The starting design is a 120-residue nanobody against 40S ribosomal protein S7 from Paramecium, a component of the small ribosomal subunit. Every structure and outcome here is computed, so a variant's standing reflects its predicted interface and not a measured affinity.

Target sequence: MAANKFWKKTELSNLEQQVGVALTQIEQSLADAKNLKLSSVVDYTAKINAKKQVYLVYIPHPCLSVFNKVSSKLLPELEKRLKATILVVAKRTIESKWVKSHRSQTRPNSRTLTSVYDAILEDLVAPTFILGRRTRVRVDGTKFYRIFLDEQDKAELEPRLDAVKAVYKLLTTRDLEFEFRRDDVFYSKRGASKKVQRKQ

Starting design: QVQLQESGGGLVQAGGSLRLSCAASGSDLGLNPSGWYRQAPGKQRELVAAIRRKGRTDYANSVKGRFTISRDNAANTVYLQMNSLKPEDTAVYYCNVVERLRYRGPLEYWGQGTQVTVSS

Modelled complex:
């Protein structure tokens, strides 16, 4: 039932009902998705002037591990049933530096603006991994971010990247440029046995 | 905790074959790239073969056509089939796994190594 898929106290929108029904149908053939819950769904189609429907699905942060486990199978099935691009992010809290200074409390690194924005991007590109990122500054002082993605995931991910860029821009004001690269972890690790687990 | 257990090394005549195994615990080899490196005395450790998450393989030029890397996801084990062995293949062979983590950089794990000696 669609209501059982949402950790939400308010009434479900029509879109949320449709996504919940689709998820319930998919979990019949994808049992690992039964533990996935949703927080809300937002229609981004008009906000990014997209030709194809784009929905942003928020999940509770504790559901990240379930989502990451099933995302490669779940996302294509959701997109097929809803005839839309489906983007998923976990809900996160950003705490200001003001809270730190006025409450005499430490702010967890996971709640800084930069950490949350980086984590949102990791969510949006799942199931692929970000191989690297570079910050570039234009002549006018504005920034853009080069994001390196695994070329093995190009076929699944490339059709979604315009939506990812546009939604991420609205969420964070950051400009992204995606590049598909060969994962070079093996080629750059000559002598790596001396440096296991440095700089996670 | 990720642990890697290599086996299958030993002494073999030139032209012979060996099969190395690396059984992993604490890391899912179906999700994480793995591979084999080797180090001969007086030489730097070099990549021999790698297998990536979606099964793409890479080989050093010196072993192409003779060595085959494969993976059994149910047994969580990566293999190196070494055929047509040459004395130049004599080295300690190490299993390597790169565990990809979201929201931070990857972690590397290495086995203890297994000796392969090819006699002429």
């Amino acid at each position: 039932m669609a209501a059982n898929k949402f950790w939400k106290k308010t009434e479900l929108s029509n879109l949320e009902q449709q996504v919940g029904v689709a998820l319930t149908q998919i979990e019949q053939s994808l049992a690992d998705a039964k533990n996935l819950k949703l927080s809300s769904v937002v229609d981004y189609t008009a906000k990014i002037n997209a030709k194809k429907q784009v929905y942003l699905v928020y999940i509770p942060h504790p559901c990240l591990s379930v989502f990451n486990k099933v995302s490669s199978k779940l996302l294509p099935e959701l997109e097929k049933r809803l005839k839309a691009t489906i983007l998923v992010v976990a809900k996160r809290t950003i705490e200001s530096k003001w809270v730190k200074s006025h409450r005499s409390q430490t702010r967890p690194n996971s709640r800084t603006l930069t950490s949350v924005y980086d984590a949102i991007l990791e969510d949006l590109v799942a199931p692929t991994f970000i191989l690297g990122r570079r910050t570039r500054v234009r002549v006018d002082g504005t920034k853009f971010y080069r994001i390196f993605l695994d070329e093995q995931d190009k076929a699944e991910l490339e059709p979604r990247l315009d939506a990812v860029k546009a939604v991420y821009k609205l969420l964070t004001t950051r400009d992204l440029e995606f590049e598909f690269r060969r994962d070079d972890v093996f080629y750059s690790k000559r002598g790596a046995s001396k440096k296991v687990q440095r700089k996670q | 905790q990720v642990q890697l257990q290599e086996s299958g090394g030993g002494l073999v005549q030139a032209g012979g074959s060996l099969r190395l195994s690396c059984a992993a615990s604490g890391s899912d080899l179906g999700l994480n790239p793995s591979g084999w490196y080797r180090q001969a005395p007086g030489k730097q450790r070099e990549l021999v073969a790698a297998i990536r998450r979606k099964g793409r393989t890479d080989y050093a030029n010196s072993v192409k056509g003779r060595f085959t890397i494969s993976r059994d996801n149910a047994a969580n084990t990566v293999y190196l089939q070494m055929n047509s062995l040459k004395p130049e293949d004599t080295a300690v062979y190490y299993c390597n796994v790169v565990e990809r983590l979201r929201y931070r950089g990857p972690l590397e794990y290495w086995g203890q190594g297994t000796q392969v000696t090819v006699s002429s």

Residues are numbered sequentially along each chain, without an antibody numbering scheme. In the starting pose, the binder's P33, Y37, L47 and A50 gather around target F186, with V98 against target V185. CDR2 meets a largely acidic patch: R53 and K54 pair with target D153, R56 with target E151, and R52 lies against target Q152 and D183. The binder's D58 pairs with target R182.

In CDR3, R100 rests on target F129 and forms a salt bridge with D183. R102 follows the target's loop from A126 to F129, Y103 reaches its helices at L64, A119, E122 and D123, and E108 pairs with its K189. Each variant is compared with the template, the best design so far, which is initially this one.

## Variant 1

R53->L + L101->I + R102->P scores below the template. In CDR2, R53 supplies a salt bridge to target D153. In CDR3, L101 only grazes target F129, while R102 hydrogen-bonds to target N68 and the backbone of P127 and T128. Leucine cannot form the salt bridge, and proline lacks arginine's reach and hydrogen-bond donors. Either loss could matter, but the variant has no reliable pose to inspect.

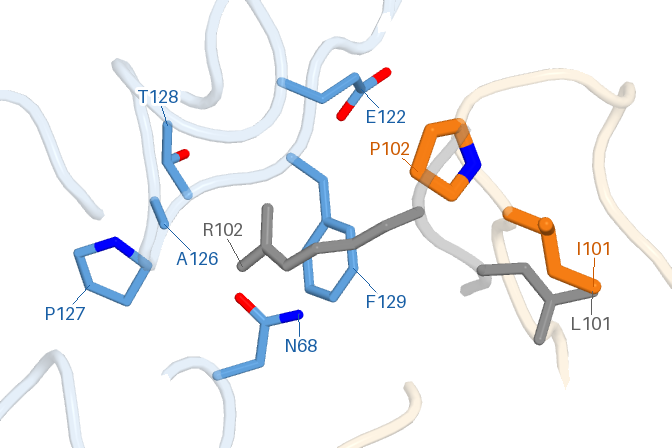
R102->P and L101->I laid onto the template's pose near target N68, E122 and A126 to F129, with old side chains gray, new ones orange and target residues blue. The close-ups each come from a single predicted structure, whose polar contacts are dashed; the text follows the consensus of the predictions, so the two can differ.

## Variant 2

V98->I scores about level with the template and is not kept. This CDR3 valine lies against target V185, and isoleucine extends the contact to F186. The site seems to have room for another methylene group without rewarding it.

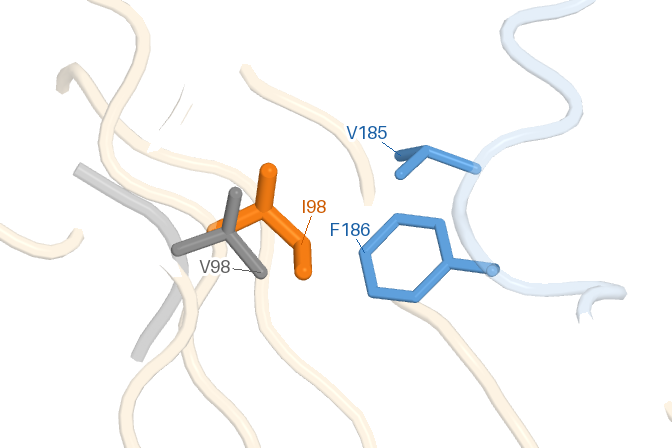
V98->I beside target V185 and F186.

## Variant 3

With R53->K + K54->N, the design scores below the template. Both CDR2 residues normally pair with target D153, and K54 also engages target E156 and Q152. Lysine keeps the charge at 53 but loses the branched guanidinium group, while asparagine at 54 is shorter and neutral. No dependable pose emerges, and the two effects cannot be separated.

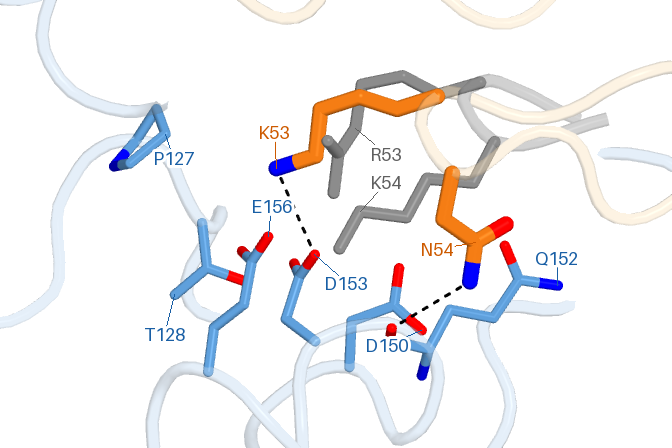
R53->K and K54->N near target P127, T128, D150, Q152, D153 and E156.

## Variant 4

R104->L scores much the same as the template, which stays. Neither side chain at this CDR3 position holds a steady contact with the target, which probably explains the tolerance. Elsewhere, the binder's R102 trades packing on target P127 for E122, and D58 loses its hydrogen bond to target Y187.

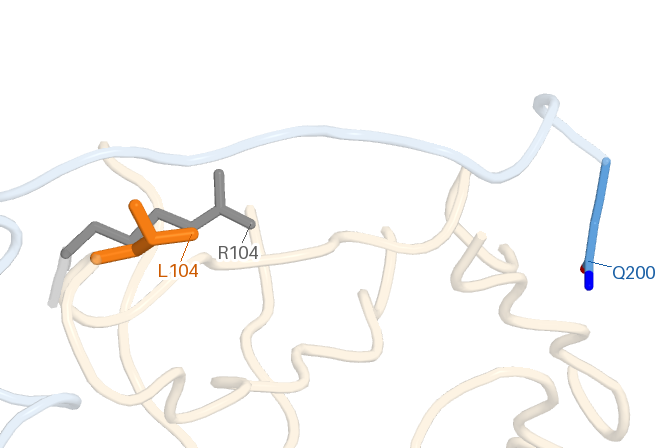
R104->L shown with target Q200.

## Variant 5

The combination P33->L + R52->N + R102->V scores below the template. It alters all three CDRs: P33 sits on target F186, R52 hydrogen-bonds to the backbone of target D183, and R102 bonds to the target's loop at P127 and T128. Valine's side chain cannot make such bonds, and asparagine has much less reach than arginine. These are plausible costs, though the pose is too uncertain to confirm them.

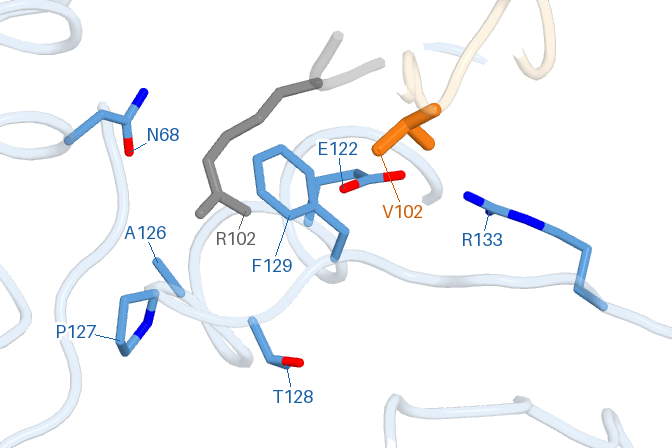
R102->V laid onto the template's pose near target N68, E122, A126 to F129 and R133.

## Variant 6

G35->Y + R53->Y + L101->I scores below the template and has no well-defined pose. G35 in CDR1 sits at the edge of target F186, where a tyrosine might crowd the ring. Tyrosine at 53 also removes the charge that pairs with target D153. The change at 101 is milder, but its effect is hidden among the others.

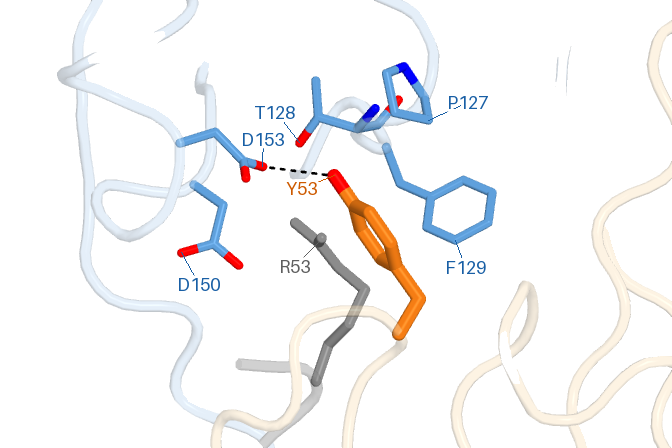
R53->Y near target P127, T128, F129, D150 and D153.

## Variant 7

K54->Q + P106->T scores above the template and replaces it. In CDR2, K54's salt bridges to target D153 and E156 give way to hydrogen bonds from Q54 to D150 and D153, with packing on Q152 and D153. A neutral amide can evidently serve this acidic patch. Position 106 in CDR3 makes no steady contact before or after, although removing proline may free the loop.

The pose shifts, bringing the binder's R53 against target P127. R56 loses its salt bridge to target E151 but also moves away from the like charge of R182, and Y37 loses its backbone bond to target F186. The gain cannot be assigned to either change alone.

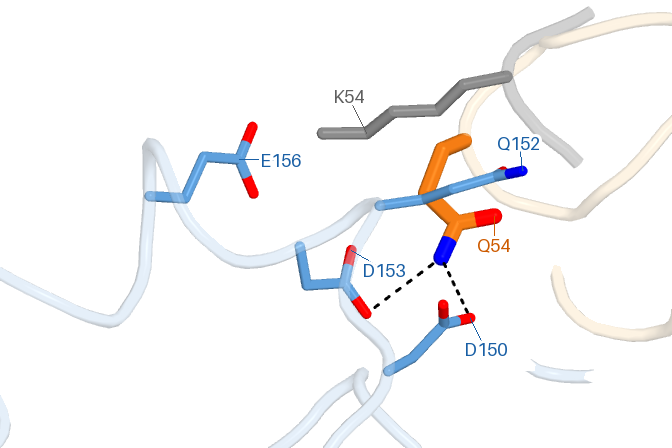
K54->Q among target D150, Q152, D153 and E156.

## Variant 8

On its own, R100->Q scores far below the template. This CDR3 arginine lies on target F129 while forming a salt bridge with D183. Glutamine is polar but shorter and uncharged, and with it no convincing pose is found. The likely reason is that this site needs both length for packing and a positive tip for the carboxylate.

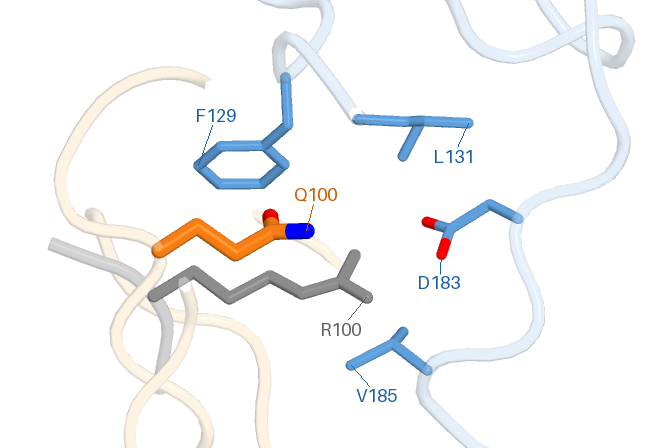
R100->Q near target F129, L131, D183 and V185.

## Variant 9

R52->Y scores far above the template and is carried forward. In the template, this CDR2 arginine offers only a hydrogen bond to the backbone of target D183. Tyrosine instead packs against target Q152, D183 and F186, so a broad ring seems to suit the space between these two stretches of the target. As the pose adjusts, the binder's Y37 regains its backbone bond to target F186, and E108 pairs with target R190.

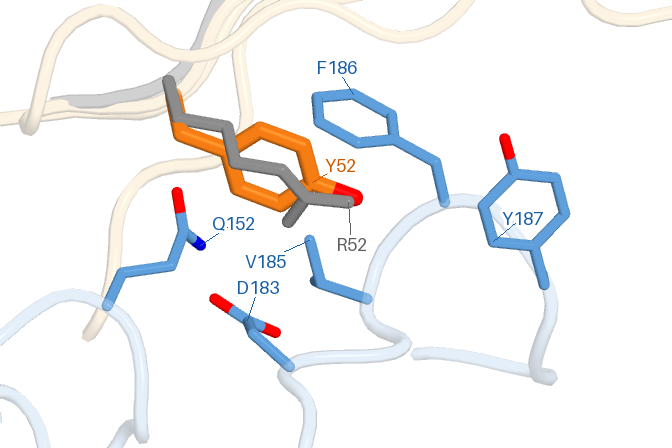
R52->Y near target Q152, D183, V185, F186 and Y187.

## Variant 10

Y52->H + Y103->W scores below the template. The smaller histidine in CDR2 keeps target D183 and F186 but loses Q152. In CDR3, tryptophan retains the backbone hydrogen bond to target E122 and adds packing on D118, L121, E122, I130 and R133.

The pose moves, however, and the binder's Y37, L47 and V98 lose contacts with target F186 or Y187. The new packing at the edge may come at the expense of the central patch, though either change could be responsible.

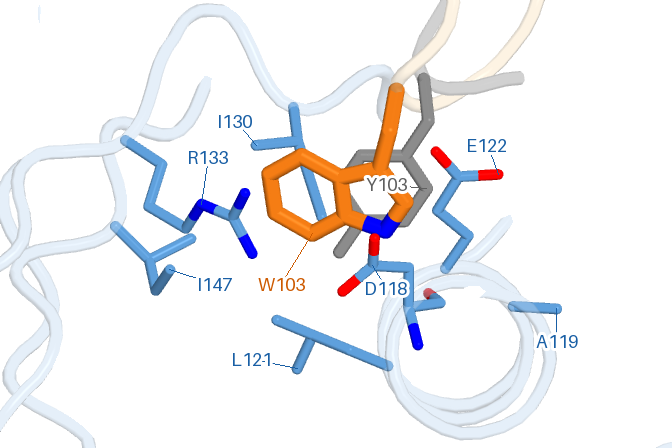
Y103->W near target D118, A119, L121, E122, I130, R133 and I147.

## Variant 11

P33->N + R104->M + E108->S scores above the template and takes its place. N33 in CDR1 packs on target V185 and F186 just as proline does, and position 104 still has no steady contact. In CDR3, E108 gives up a salt bridge to target R190 and backbone bonds to A192 and K194, leaving a serine that only brushes target S193 to K195.

These local contacts do not explain the gain, which may come from the shifted pose. The binder's L31 now meets target K69, and R53 exchanges packing on target P127 for a bond to its backbone and packing on F129. Meanwhile, R102 loses a salt bridge to target D123, and Y103 its backbone bond to target E122.

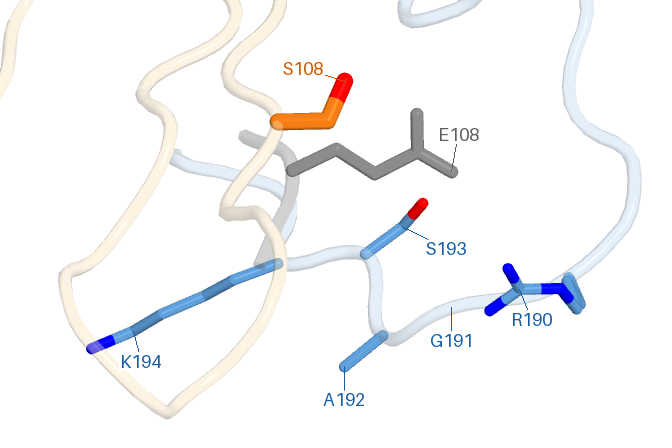
E108->S beside target R190 to K194.

## Variant 12

S34->D + V98->L + Y109->F scores below the template. Position 34 in CDR1 still only skims target F186, now bringing a charge near that ring. In CDR3, L98 keeps target V185 and F186, but F109 loses the tyrosine's contact with target V196. The binder's R100 also loses target L131 and its salt bridge to D184, while R102 gains a hydrogen bond to target N68. Disturbing R100 is a plausible cost, but which change does so is unclear.

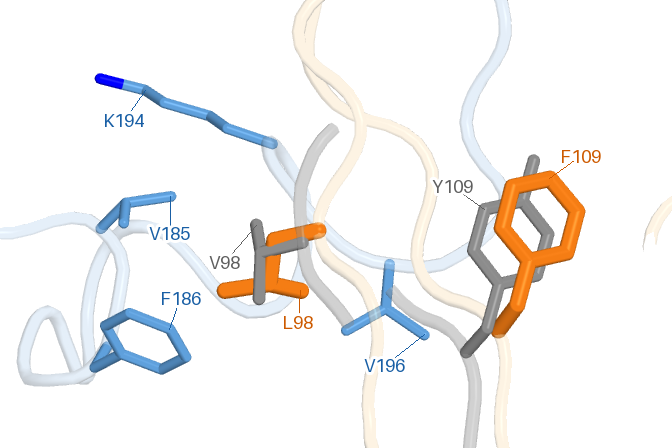
V98->L and Y109->F with target V185, F186, K194 and V196.

## Variant 13

With Y52->D + Y103->N, the design scores far below the template and lacks a credible pose. By now Y52 covers target Q152, D183, V185 and F186, while Y103 packs on target A119 and E122 and hydrogen-bonds to R92. Both rings give way to short polar groups. Aspartate would also put a negative charge near target D183, probably compounding the lost packing.

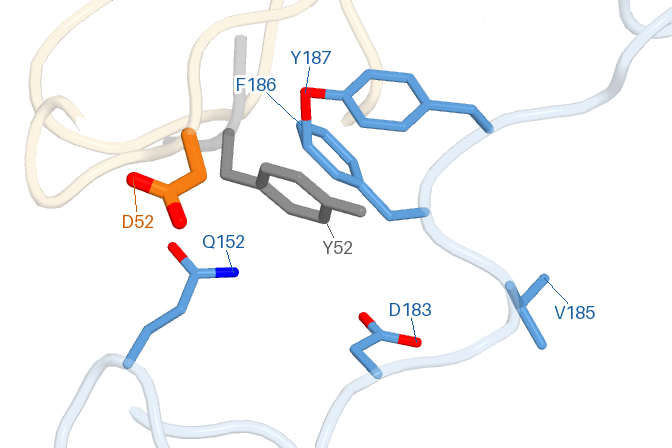
Y52->D near target Q152, D183, V185, F186 and Y187.

## Variant 14

R53->L + Y109->I scores far below the template, with no reliable pose. R53 links two parts of the target, pairing with D153 while bonding to the backbone of P127 and lying on F129. Leucine could replace only the packing. Losing this link is a likely cause, but removing the Y109 ring from target V196 may contribute.

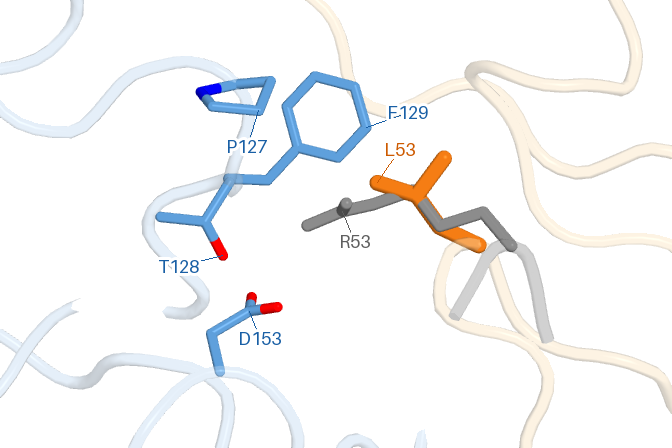
R53->L near target P127, T128, F129 and D153.

## Variant 15

G30->S + V98->I scores roughly even with the template and is not adopted. Position 30 in CDR1 has no steady contact either way, and isoleucine meets the same target V185 and F186 as valine. The binder's R102, Y103 and Y109 add packing on target N68, L64 and K195, respectively, without a clear benefit.

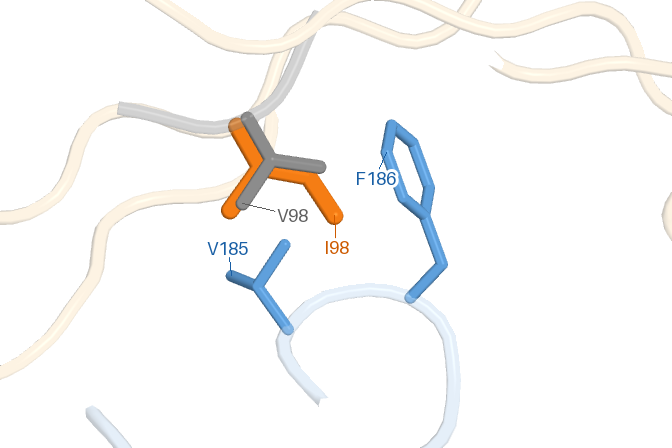
V98->I against target V185 and F186.

## Variant 16

The single change L107->P scores below the template. This CDR3 leucine packs on target K194, whereas proline makes no steady contact. The binder's R100 also loses its salt bridge to target D184 and its packing on V185, and new contacts from R102 to target N68 and Y103 to target L64 do not compensate. Proline's constrained backbone may reshape the loop enough to unsettle R100.

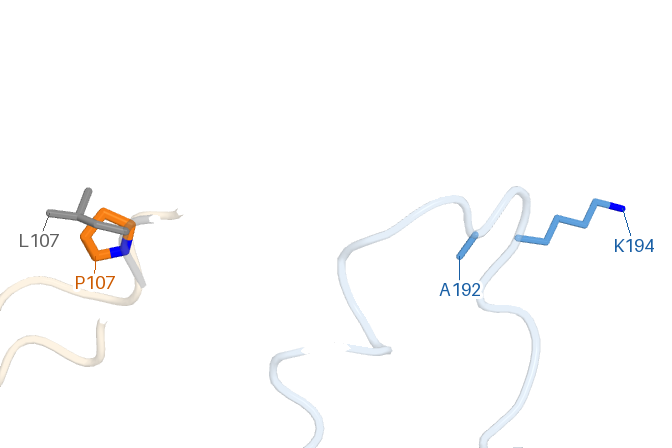
L107->P near target A192 and K194.

## Variant 17

L31->Q + A50->W + L101->V scores far below the template. L31 in CDR1 loses target K69, position 50 in CDR2 loses target F186, and position 101 loses its light touch on target F129. In the shifted pose, the binder's N33 also leaves target V185 and F186, and R53 leaves F129. Tryptophan may be too large for the space alanine leaves around F186, although it is not tested alone.

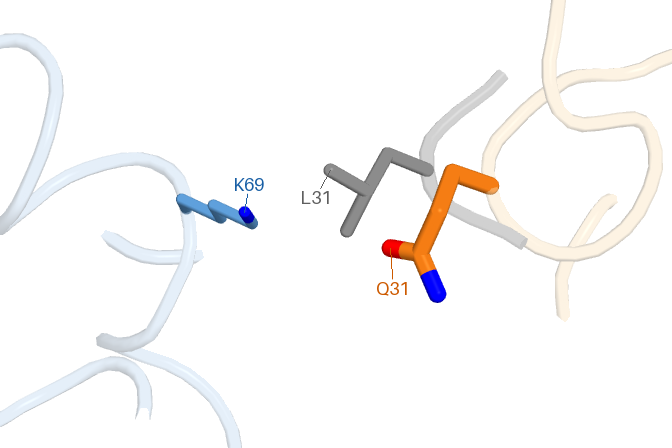
L31->Q shown with target K69.

## The final design

The best design overall is variant 11, which scores far above the start and has a confident predicted interface. It carries P33->N + R52->Y + K54->Q + R104->M + P106->T + E108->S.

Final design: QVQLQESGGGLVQAGGSLRLSCAASGSDLGLNNSGWYRQAPGKQRELVAAIYRQGRTDYANSVKGRFTISRDNAANTVYLQMNSLKPEDTAVYYCNVVERLRYMGTLSYWGQGTQVTVSS

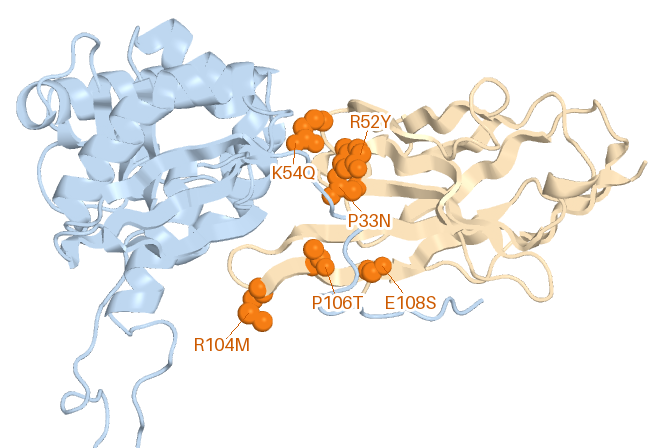
The whole final complex, with the target pale blue, the binder pale orange and the side chains that differ from the start as orange spheres.

## What this target wants

The predictions favor a close fit around target V185, F186 and Y187, supplied by the binder's N33, Y37, L47, A50, Y52 and V98. The clearest single gain is tyrosine at 52, whose ring joins this patch to target Q152. Valine and isoleucine serve equally at 98, while the variants with large rings at 35 or 50 score lower.

The predictions also favor arginines that combine packing with polar bonds. R100, lying on target F129 and pairing with D183 and D184, has direct support from a single change. R53 at target D153 and R102 at target E122 and T128 look worth keeping too: every variant replacing them scores lower, though always with other changes present. Position 54 does well with neutral glutamine, while R56 and D58 pair with target E151 and R182.

Along the rest of CDR3, the favored design keeps tyrosine at 103 against the target's helix, with leucine at 107 and tyrosine at 109 along its C-terminal tail. Position 104 tolerates change. The predictions argue against removing the charge at 100, placing proline at 107, shrinking the rings at 52 and 103 together, or adding packing at the edge at the cost of contact with target F186.